Scientist: The surface this nanobody covers combines several strands, a stretch of helix and nearby loops. It belongs to a peptidase C1A papain C-terminal domain-containing protein from Onchocercidae.

The target sequence is: MPEGDEMQLQEALANIGPISVAVDARYLSLYDRGIFTRANCSSEELDHGVLVVGYGTEEVRGKNLDYWIVKNSWGKDWGENGYFRLARNKKNMCGIASAASYPIVPKEMIMSLMD

The starting nanobody is: QVQLVESGGGLVQAGGSLRLSCAVSGRTDSINAMGWFRQAPGKEREFVATIFANVDFPLYADSVKGRFTISRDTAKNMVFLQMNSLKIEDTALYYCAVAGRGSYYGFRSAEDAKYWGQGTQVTVSS

This is the structural model for those sequences.
């Protein structure tokens, strides 16, 4: 459920904070700036760990593009000051939501603890 | 409650530079992102630059990319806007703004702002 997985990741980021994930990084070495979008980036061949730290939407050429803000480990000279923006809600681009590591706390349990 | 105080505005010739400062005080533990918007006469407030409070990732409007740099001093709870190569079109009232705690959404819309400063005037002359 790629779109459902990304909604889960977005909610986890908002509730917990930055989330450790794995991605297909084969095409990221050439990344310079902007919202990275690759149709052939794999959602299954994950080879690199990164940190999802935010998300957003930007209008580009009259279209709203959703993106993730992701911290990489290749130094501040790579990408956007060491970060990259990855297309969000585009069929789990590069597997961003495939191997996320975060705890899930049901709302019912949270409500019980608050009482 | 959060209070924002801008400074550093003024009159400058086209091609010149200014540095805006915003001092943030009050309950700053609820702030996720902070930055700058501007409003020219007769226009709506527009996004200029924002940065997360705890992530070194700035966002810029296309019209200012390469000319403006946002930065922050977390120890002093300040945010800055270094404005270089100023153009007449940059003339506006510049507002400091912040988004609330828990938001990891890239703060680019005035609708996302929780608190606003009073504004500091920047006037660029030919």
């Amino acid at each position: 459920m790629p779109e459902g997985d990304e909604m889960q990741l977005q909610e986890a980021l908002a509730n917990i904070g930055p989330i450790s994930v794995a991605v297909d990084a084969r095409y990221l070495s050439l990344y310079d700036r902007g919202i990275f979008t690759r149709a052939n980036c794999s959602s299954e061949e994950l080879d690199h760990g990164v940190l999802v730290v935010g998300y957003g939407t930007e209008e580009v050429r009259g279209k709203n593009l959703d993106y993730w803000i992701v911290k990489n480990s290749w130094g501040k000279d790579w990408g956007e000051n060491g970060y990259f923006r990855l297309a969000r809600n585009k069929k789990n681009m590069c597997g961003i939501a495939s191997a996320a590591s975060y705890p899930i706390v049901p709302k019912e349990m949270i409500m019980s603890l608050m009482d | 409650q959060v209070q924002l105080v801008e400074s550093g505005g003024g009159l400058v010739q086209a091609g010149g530079s200014l540095r805006l400062s915003c001092a943030v005080s009050g309950r700053t533990d609820s702030i996720n992102a902070m930055g700058w918007f501007r409003q020219a006469p007769g226009k709506e407030r527009e996004f200029v630059a924002t940065i997360f409070a705890n992530v070194d990732f700035p966002l810029y409007a296309d019209s200012v990319k390469g000319r403006f740099t946002i930065s922050r001093d977390t120890a002093k709870n300040m945010v800055f806007l270094q404005m270089n190569s100023l153009k007449i079109e940059d003339t506006a009232l510049y507002y400091c703004a912040v988004a609330g705690r828990g938001s990891y959404y890239g703060f680019r819309s005035a609708e996302d702002a929780k608190y606003w400063g009073q504004g500091t005037q920047v006037t660029v002359s030919s």

Colleague: Nothing here has been made or assayed, so all structures and binding effects are predictions. Numbering is sequential along each chain, not by an antibody scheme. Each candidate is compared with the parent sequence, the best design so far.

Scientist: Binder Ser103, in CDR3, has no steady target contact. What does S103R do?

Colleague: It gives a predicted loss. The candidate cannot be placed reliably on the target, so contacts offer no explanation.

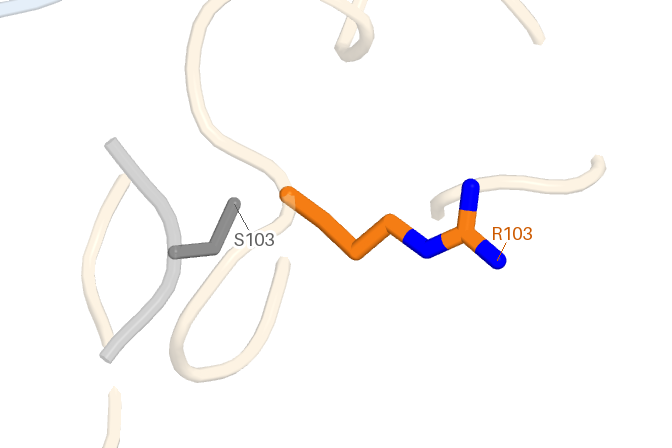
S103R is shown with no target residue nearby, in a scheme where old side chains are gray, new ones orange and target residues blue. Throughout, dashed lines are the polar contacts of just the one model drawn; the text goes by what most predictions agree on, which may be fewer bonds.

Scientist: What about V55L, D56N and F57I in CDR2, with Y104S in CDR3?

Colleague: Binder Val55 packs against target Val53 and Tyr83, and binder Asp56 grazes target Lys76 and Tyr83. Binder Phe57 lies against target Ile69, Glu80, Tyr83 and Arg85. Binder Tyr104 contacts target Leu13, Gly17 and Pro18, and forms a backbone-to-backbone hydrogen bond with target Tyr55. The set is predicted to be harmful, with no dependable pose. Losing two aromatic rings may cost packing, though no mutation is isolated.

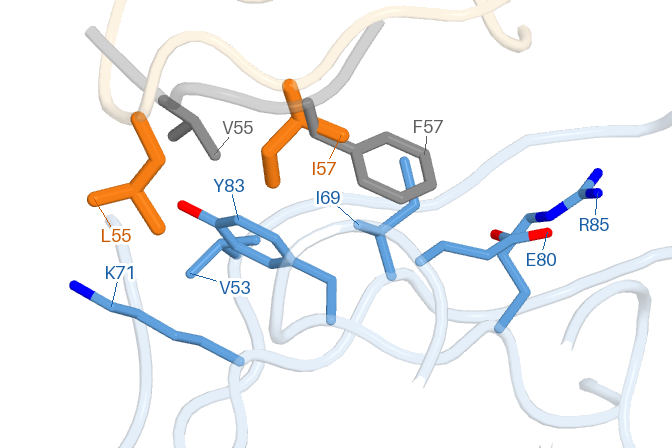
F57I and V55L are overlaid on the parent pose near target Val53, Ile69, Tyr83 and Arg85.

Scientist: And Y104P alone, at that backbone-bonded tyrosine?

Colleague: It is expected to reduce affinity, and the pose is uncertain. Proline lacks both the aromatic ring and a backbone NH, so packing and hydrogen bonding could both suffer.

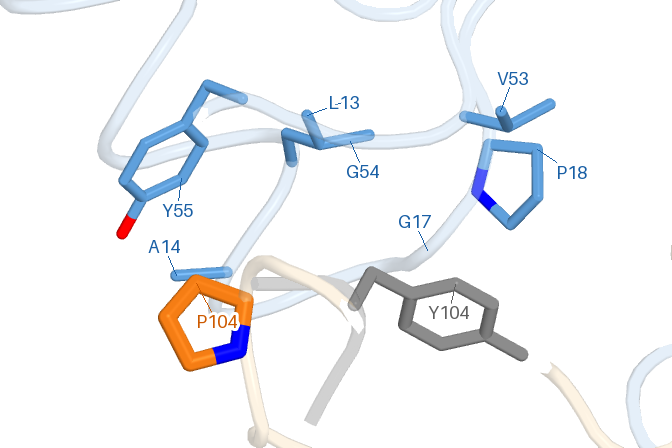
Y104P appears beside target Leu13, Gly17, Pro18 and Tyr55.

Scientist: Take D56Y, F57Y, Y105I and R108N.

Colleague: Besides the two CDR2 residues, this changes binder Tyr105, which rests on target Tyr55 and Gly56, and binder Arg108, which forms a salt bridge with target Glu58. The result is a predicted loss without a trustworthy pose. Removing the charge pair is one possible cause among several.

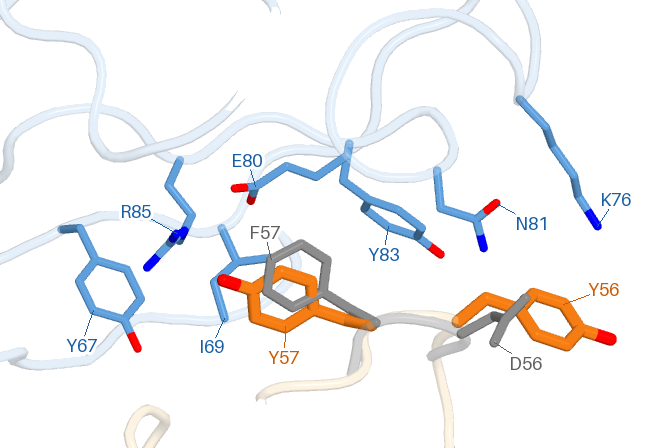
F57Y and D56Y are overlaid on the parent pose near target Ile69, Lys76, Tyr83 and Arg85.

Scientist: Does D112E matter, at a CDR3 residue with no lasting target contact?

Colleague: It is predicted to be harmful, and the binding arrangement is unclear. The charge is unchanged, and contacts don't account for the result.

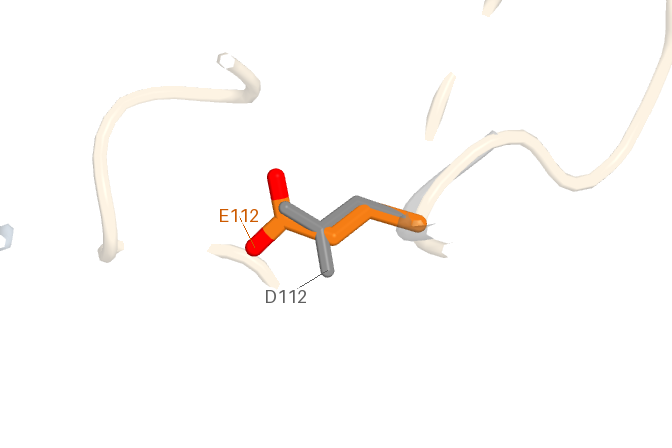
D112E is overlaid on the parent pose, with no target residue nearby.

Scientist: Binder Gly106 also hydrogen-bonds to target Tyr55, backbone to backbone. How does G106S fare?

Colleague: Affinity is expected to fall. With no reliable placement, what the serine does in this background is unknown.

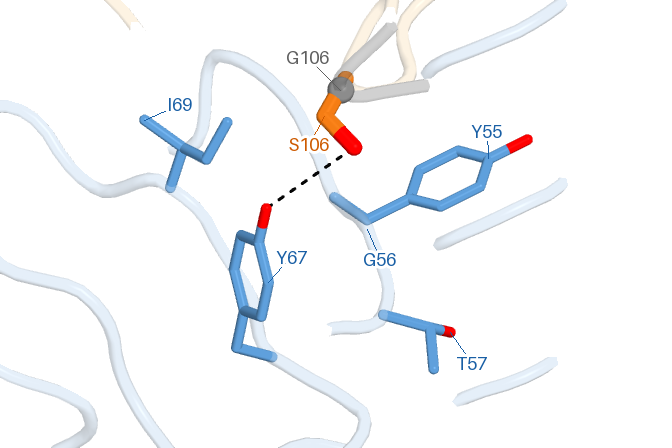
G106S appears with target Tyr55, Gly56, Thr57, Tyr67 and Ile69.

Scientist: Suppose S103R, Y105K, G106S and D112E come together, replacing the tyrosine on target Tyr55 and Gly56 as well.

Colleague: That is a predicted gain, and it becomes the parent sequence. Binder Arg103 hydrogen-bonds to the backbone of target Ala14, and binder Lys105 packs against target Tyr55. Binder Ser106 keeps the backbone bond and adds a hydrogen bond to target Tyr67, while binder Glu112 makes no steady contact. The added bonds may help, but three of these mutations were predicted losses alone and Y105K is never isolated, so the credit belongs to the combination.

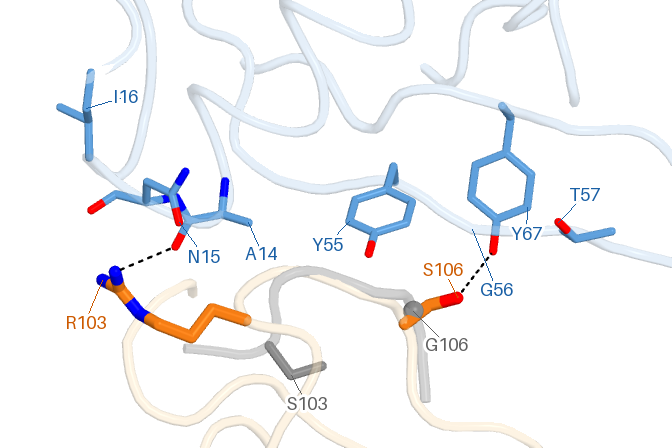
G106S and S103R appear with target Ala14, Tyr55 and Tyr67.

Scientist: From there, what about F52W, L59A, K105M and S106L?

Colleague: In CDR2, binder Phe52 packs against target Ile69, and binder Leu59 brushes target Tyr67. The other two hold the contacts just described. A large loss is predicted, with no settled pose. Leucine cannot make serine's side-chain hydrogen bond and tryptophan may crowd the interface, but the effects can't be separated.

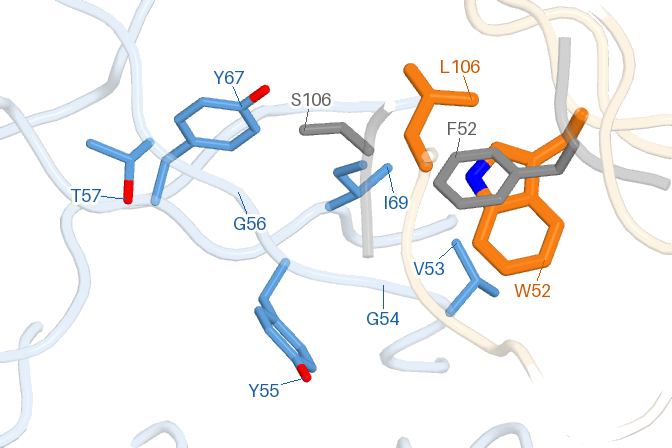
S106L and F52W appear with target Val53, Tyr55, Tyr67 and Ile69.

Scientist: And V55A, F57L, R103N and Y104L?

Colleague: These replace the CDR2 pair on target Tyr83, the arginine bonded to target Ala14, and binder Tyr104, which now also touches target Val53. They are expected to reduce affinity sharply, and placement is doubtful. All four side chains shrink, plausibly leaving gaps.

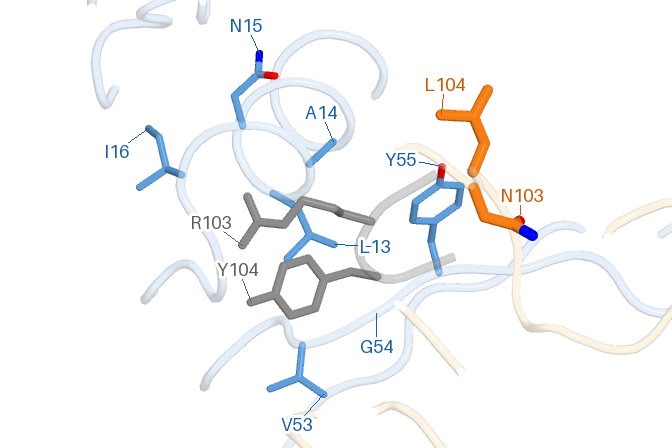
Y104L and R103N are overlaid on the parent pose near target Leu13, Ala14, Val53 and Tyr55.

Scientist: Binder Pro58, in CDR2, has no steady target contact. What of P58H?

Colleague: The mutation is predicted to be harmful, leaving no credible pose. Proline restricts the backbone, so it may hold neighbouring binder Phe57 in position.

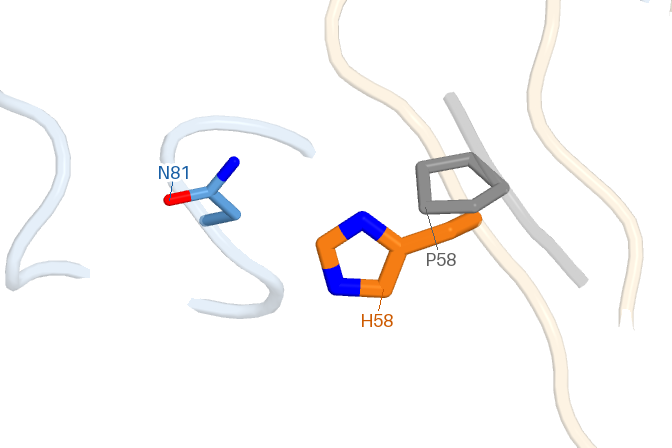
P58H appears with target Asn81.

Scientist: How about D56S, where the aspartate only skims target Tyr83?

Colleague: The predicted loss is large, and the pose is unresolved. So light a contact doesn't explain it; perhaps the aspartate supports the shape of CDR2.

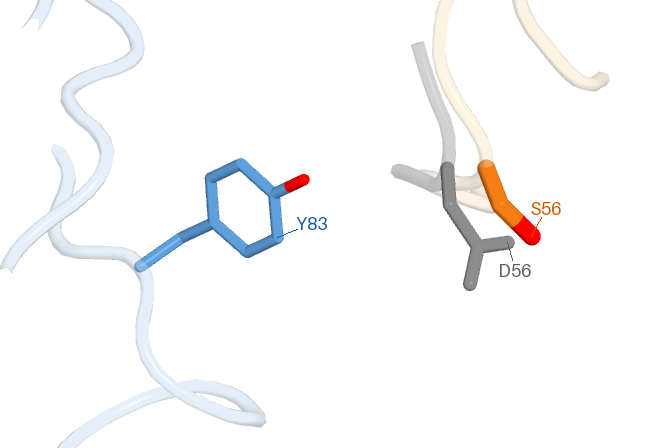
D56S is overlaid on the parent pose near target Tyr83.

Scientist: K114D reverses a charge in CDR3, at a residue with no consistent target contact. What happens?

Colleague: It is expected to enhance affinity, and the parent sequence takes it up. Binder Asp114 makes no steady contact either. An effect on overall charge or loop conformation is possible, but the contacts give no reason.

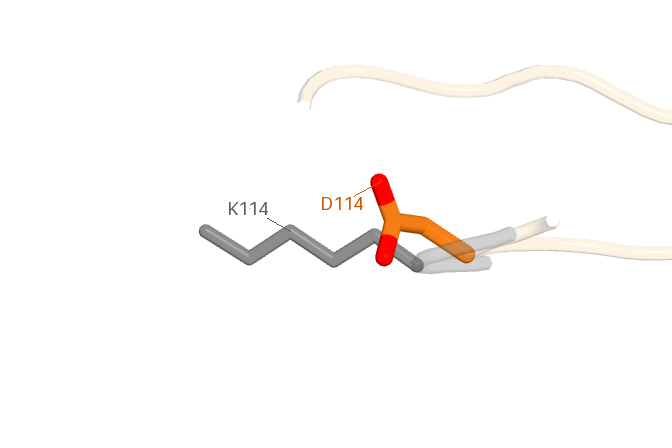
K114D is shown with no target residue close enough to draw.

Scientist: Binder Ser106 bonds to target Tyr55 and Tyr67. What does S106Q do?

Colleague: It is predicted to be helpful and is carried forward. Binder Gln106 keeps both bonds and also packs against target Ile69. Binder Arg108 gains hydrogen bonds to target Tyr67 and the backbone of target Thr57. Glutamine probably fills more space while keeping a polar tip for bonding.

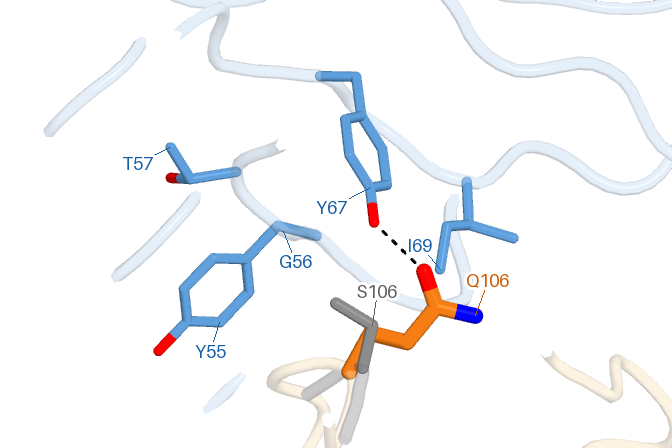
S106Q appears with target Tyr55, Thr57, Tyr67 and Ile69.

Scientist: What does P58H do in this parent sequence, where the proline still has no steady contact?

Colleague: Here it brings a large predicted loss, again without a reliable pose. Both results fit a role for proline in shaping the loop.

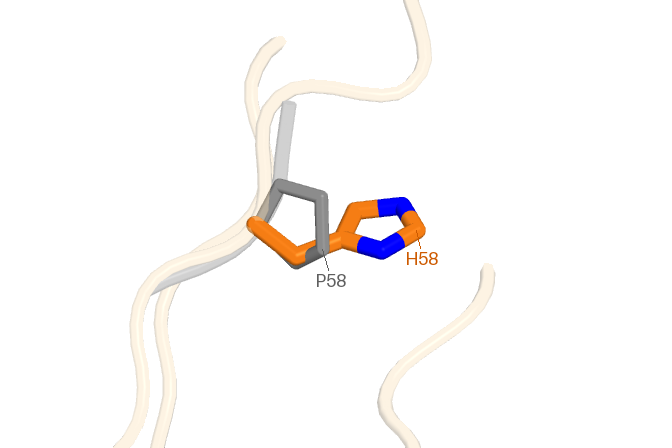
P58H is overlaid on the parent pose, with no target residue nearby.

Scientist: And D56P? The aspartate now lightly touches target Lys76, Asn81 and Tyr83.

Colleague: Affinity is expected to drop steeply, and the placement is uncertain. Serine and proline both remove the carboxylate, which may matter to the loop more than its faint contacts suggest.

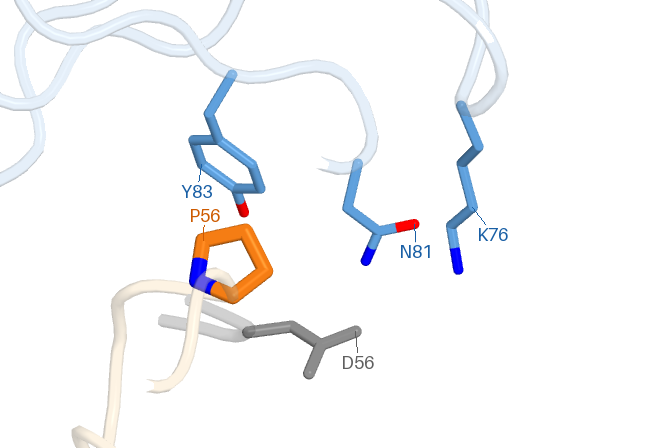
D56P is overlaid on the parent pose near target Lys76, Asn81 and Tyr83.

Scientist: Y104W puts a larger ring where tyrosine meets target Leu13, Gly17 and Pro18. How does it fare?

Colleague: It is predicted to be very harmful, with no convincing pose. Being aromatic is apparently not enough; the site may need tyrosine's particular size and shape.

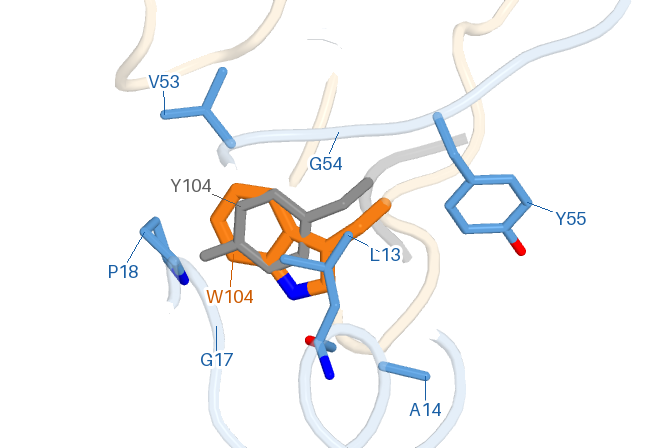
Y104W appears beside target Leu13, Gly17, Pro18 and Tyr55.

Scientist: What about V55T, at the valine against target Val53 and Tyr83?

Colleague: That comes out as a large predicted loss, and the pose is in doubt. Threonine has nearly valine's shape but swaps a methyl for a hydroxyl, which likely suits this nonpolar contact poorly.

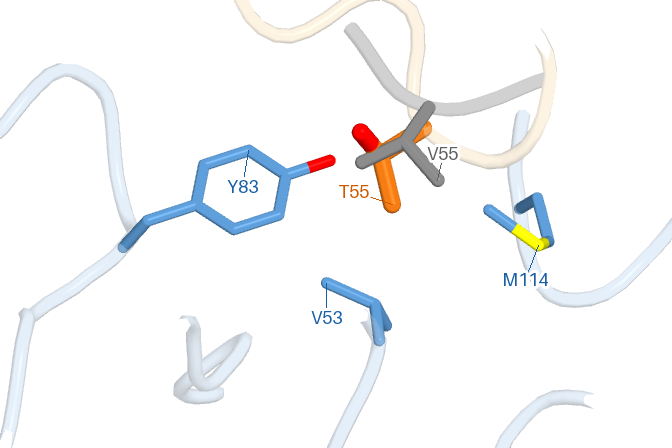
V55T is overlaid on the parent pose near target Val53, Tyr83 and Met114.

Scientist: Consider N54Y, V55I, G102A and Y104V.

Colleague: Binder Asn54 has no steady contact, binder Gly102 just brushes target Tyr55, and the valine and tyrosine pack as before. The set is expected to reduce affinity greatly, with no dependable placement. Losing the tyrosine's fit could contribute, but no single mutation can be blamed.

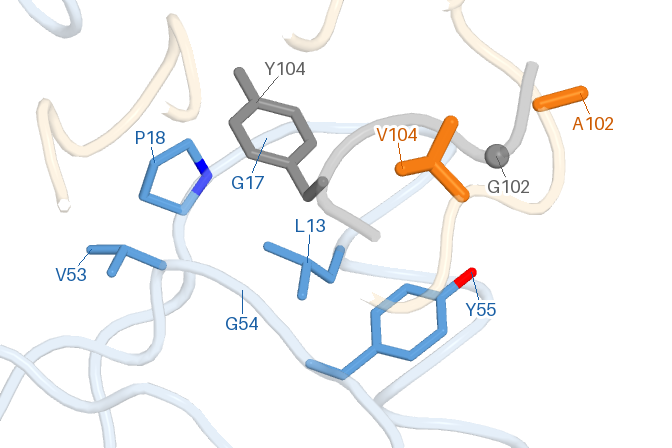
Y104V and G102A are overlaid on the parent pose near target Leu13, Pro18 and Tyr55.

Scientist: Which design is best overall?

Colleague: The one with S103R, Y105K, G106Q, D112E and K114D relative to the start. Its predicted gain is large, though confidence in the modelled interface is only moderate.

Its sequence is: QVQLVESGGGLVQAGGSLRLSCAVSGRTDSINAMGWFRQAPGKEREFVATIFANVDFPLYADSVKGRFTISRDTAKNMVFLQMNSLKIEDTALYYCAVAGRGRYKQFRSAEEADYWGQGTQVTVSS

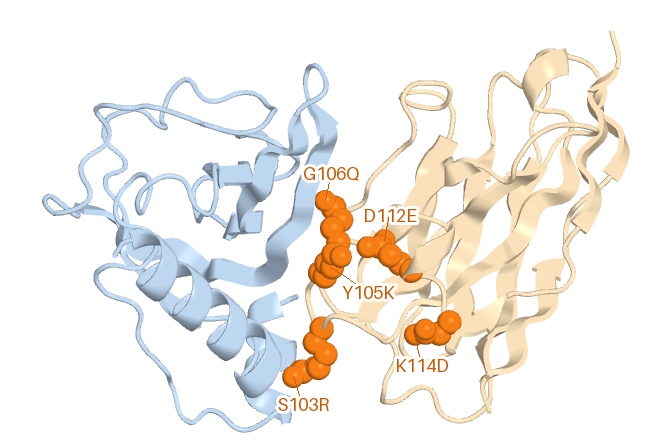
The final complex shows the target in pale blue, the binder in pale orange and the changed side chains as orange spheres.

Scientist: So what does this target want from a binder?

Colleague: The predictions favor a CDR3 whose backbone bonds to target Tyr55 at binder positions 104 and 106. They favor tyrosine at 104, against target Leu13, Gly17 and Pro18, and a long polar glutamine at 106, reaching target Tyr67 and Ile69. Binder Arg108 pairs with target Glu58, although it also lies near the like charge of target Arg85. Binder Arg103 and Lys105 contact target Ala14 and Tyr55 respectively, but are supported only as part of a combination. Away from the contacts, aspartate is preferred to lysine at binder position 114.

In CDR2, the predictions favor keeping nonpolar Phe52, Val55 and Phe57 over target Val53, Ile69 and Tyr83. They argue against a polar side chain at binder position 55, resizing binder Tyr104, or replacing binder Asp56 and Pro58, however little those two touch the target.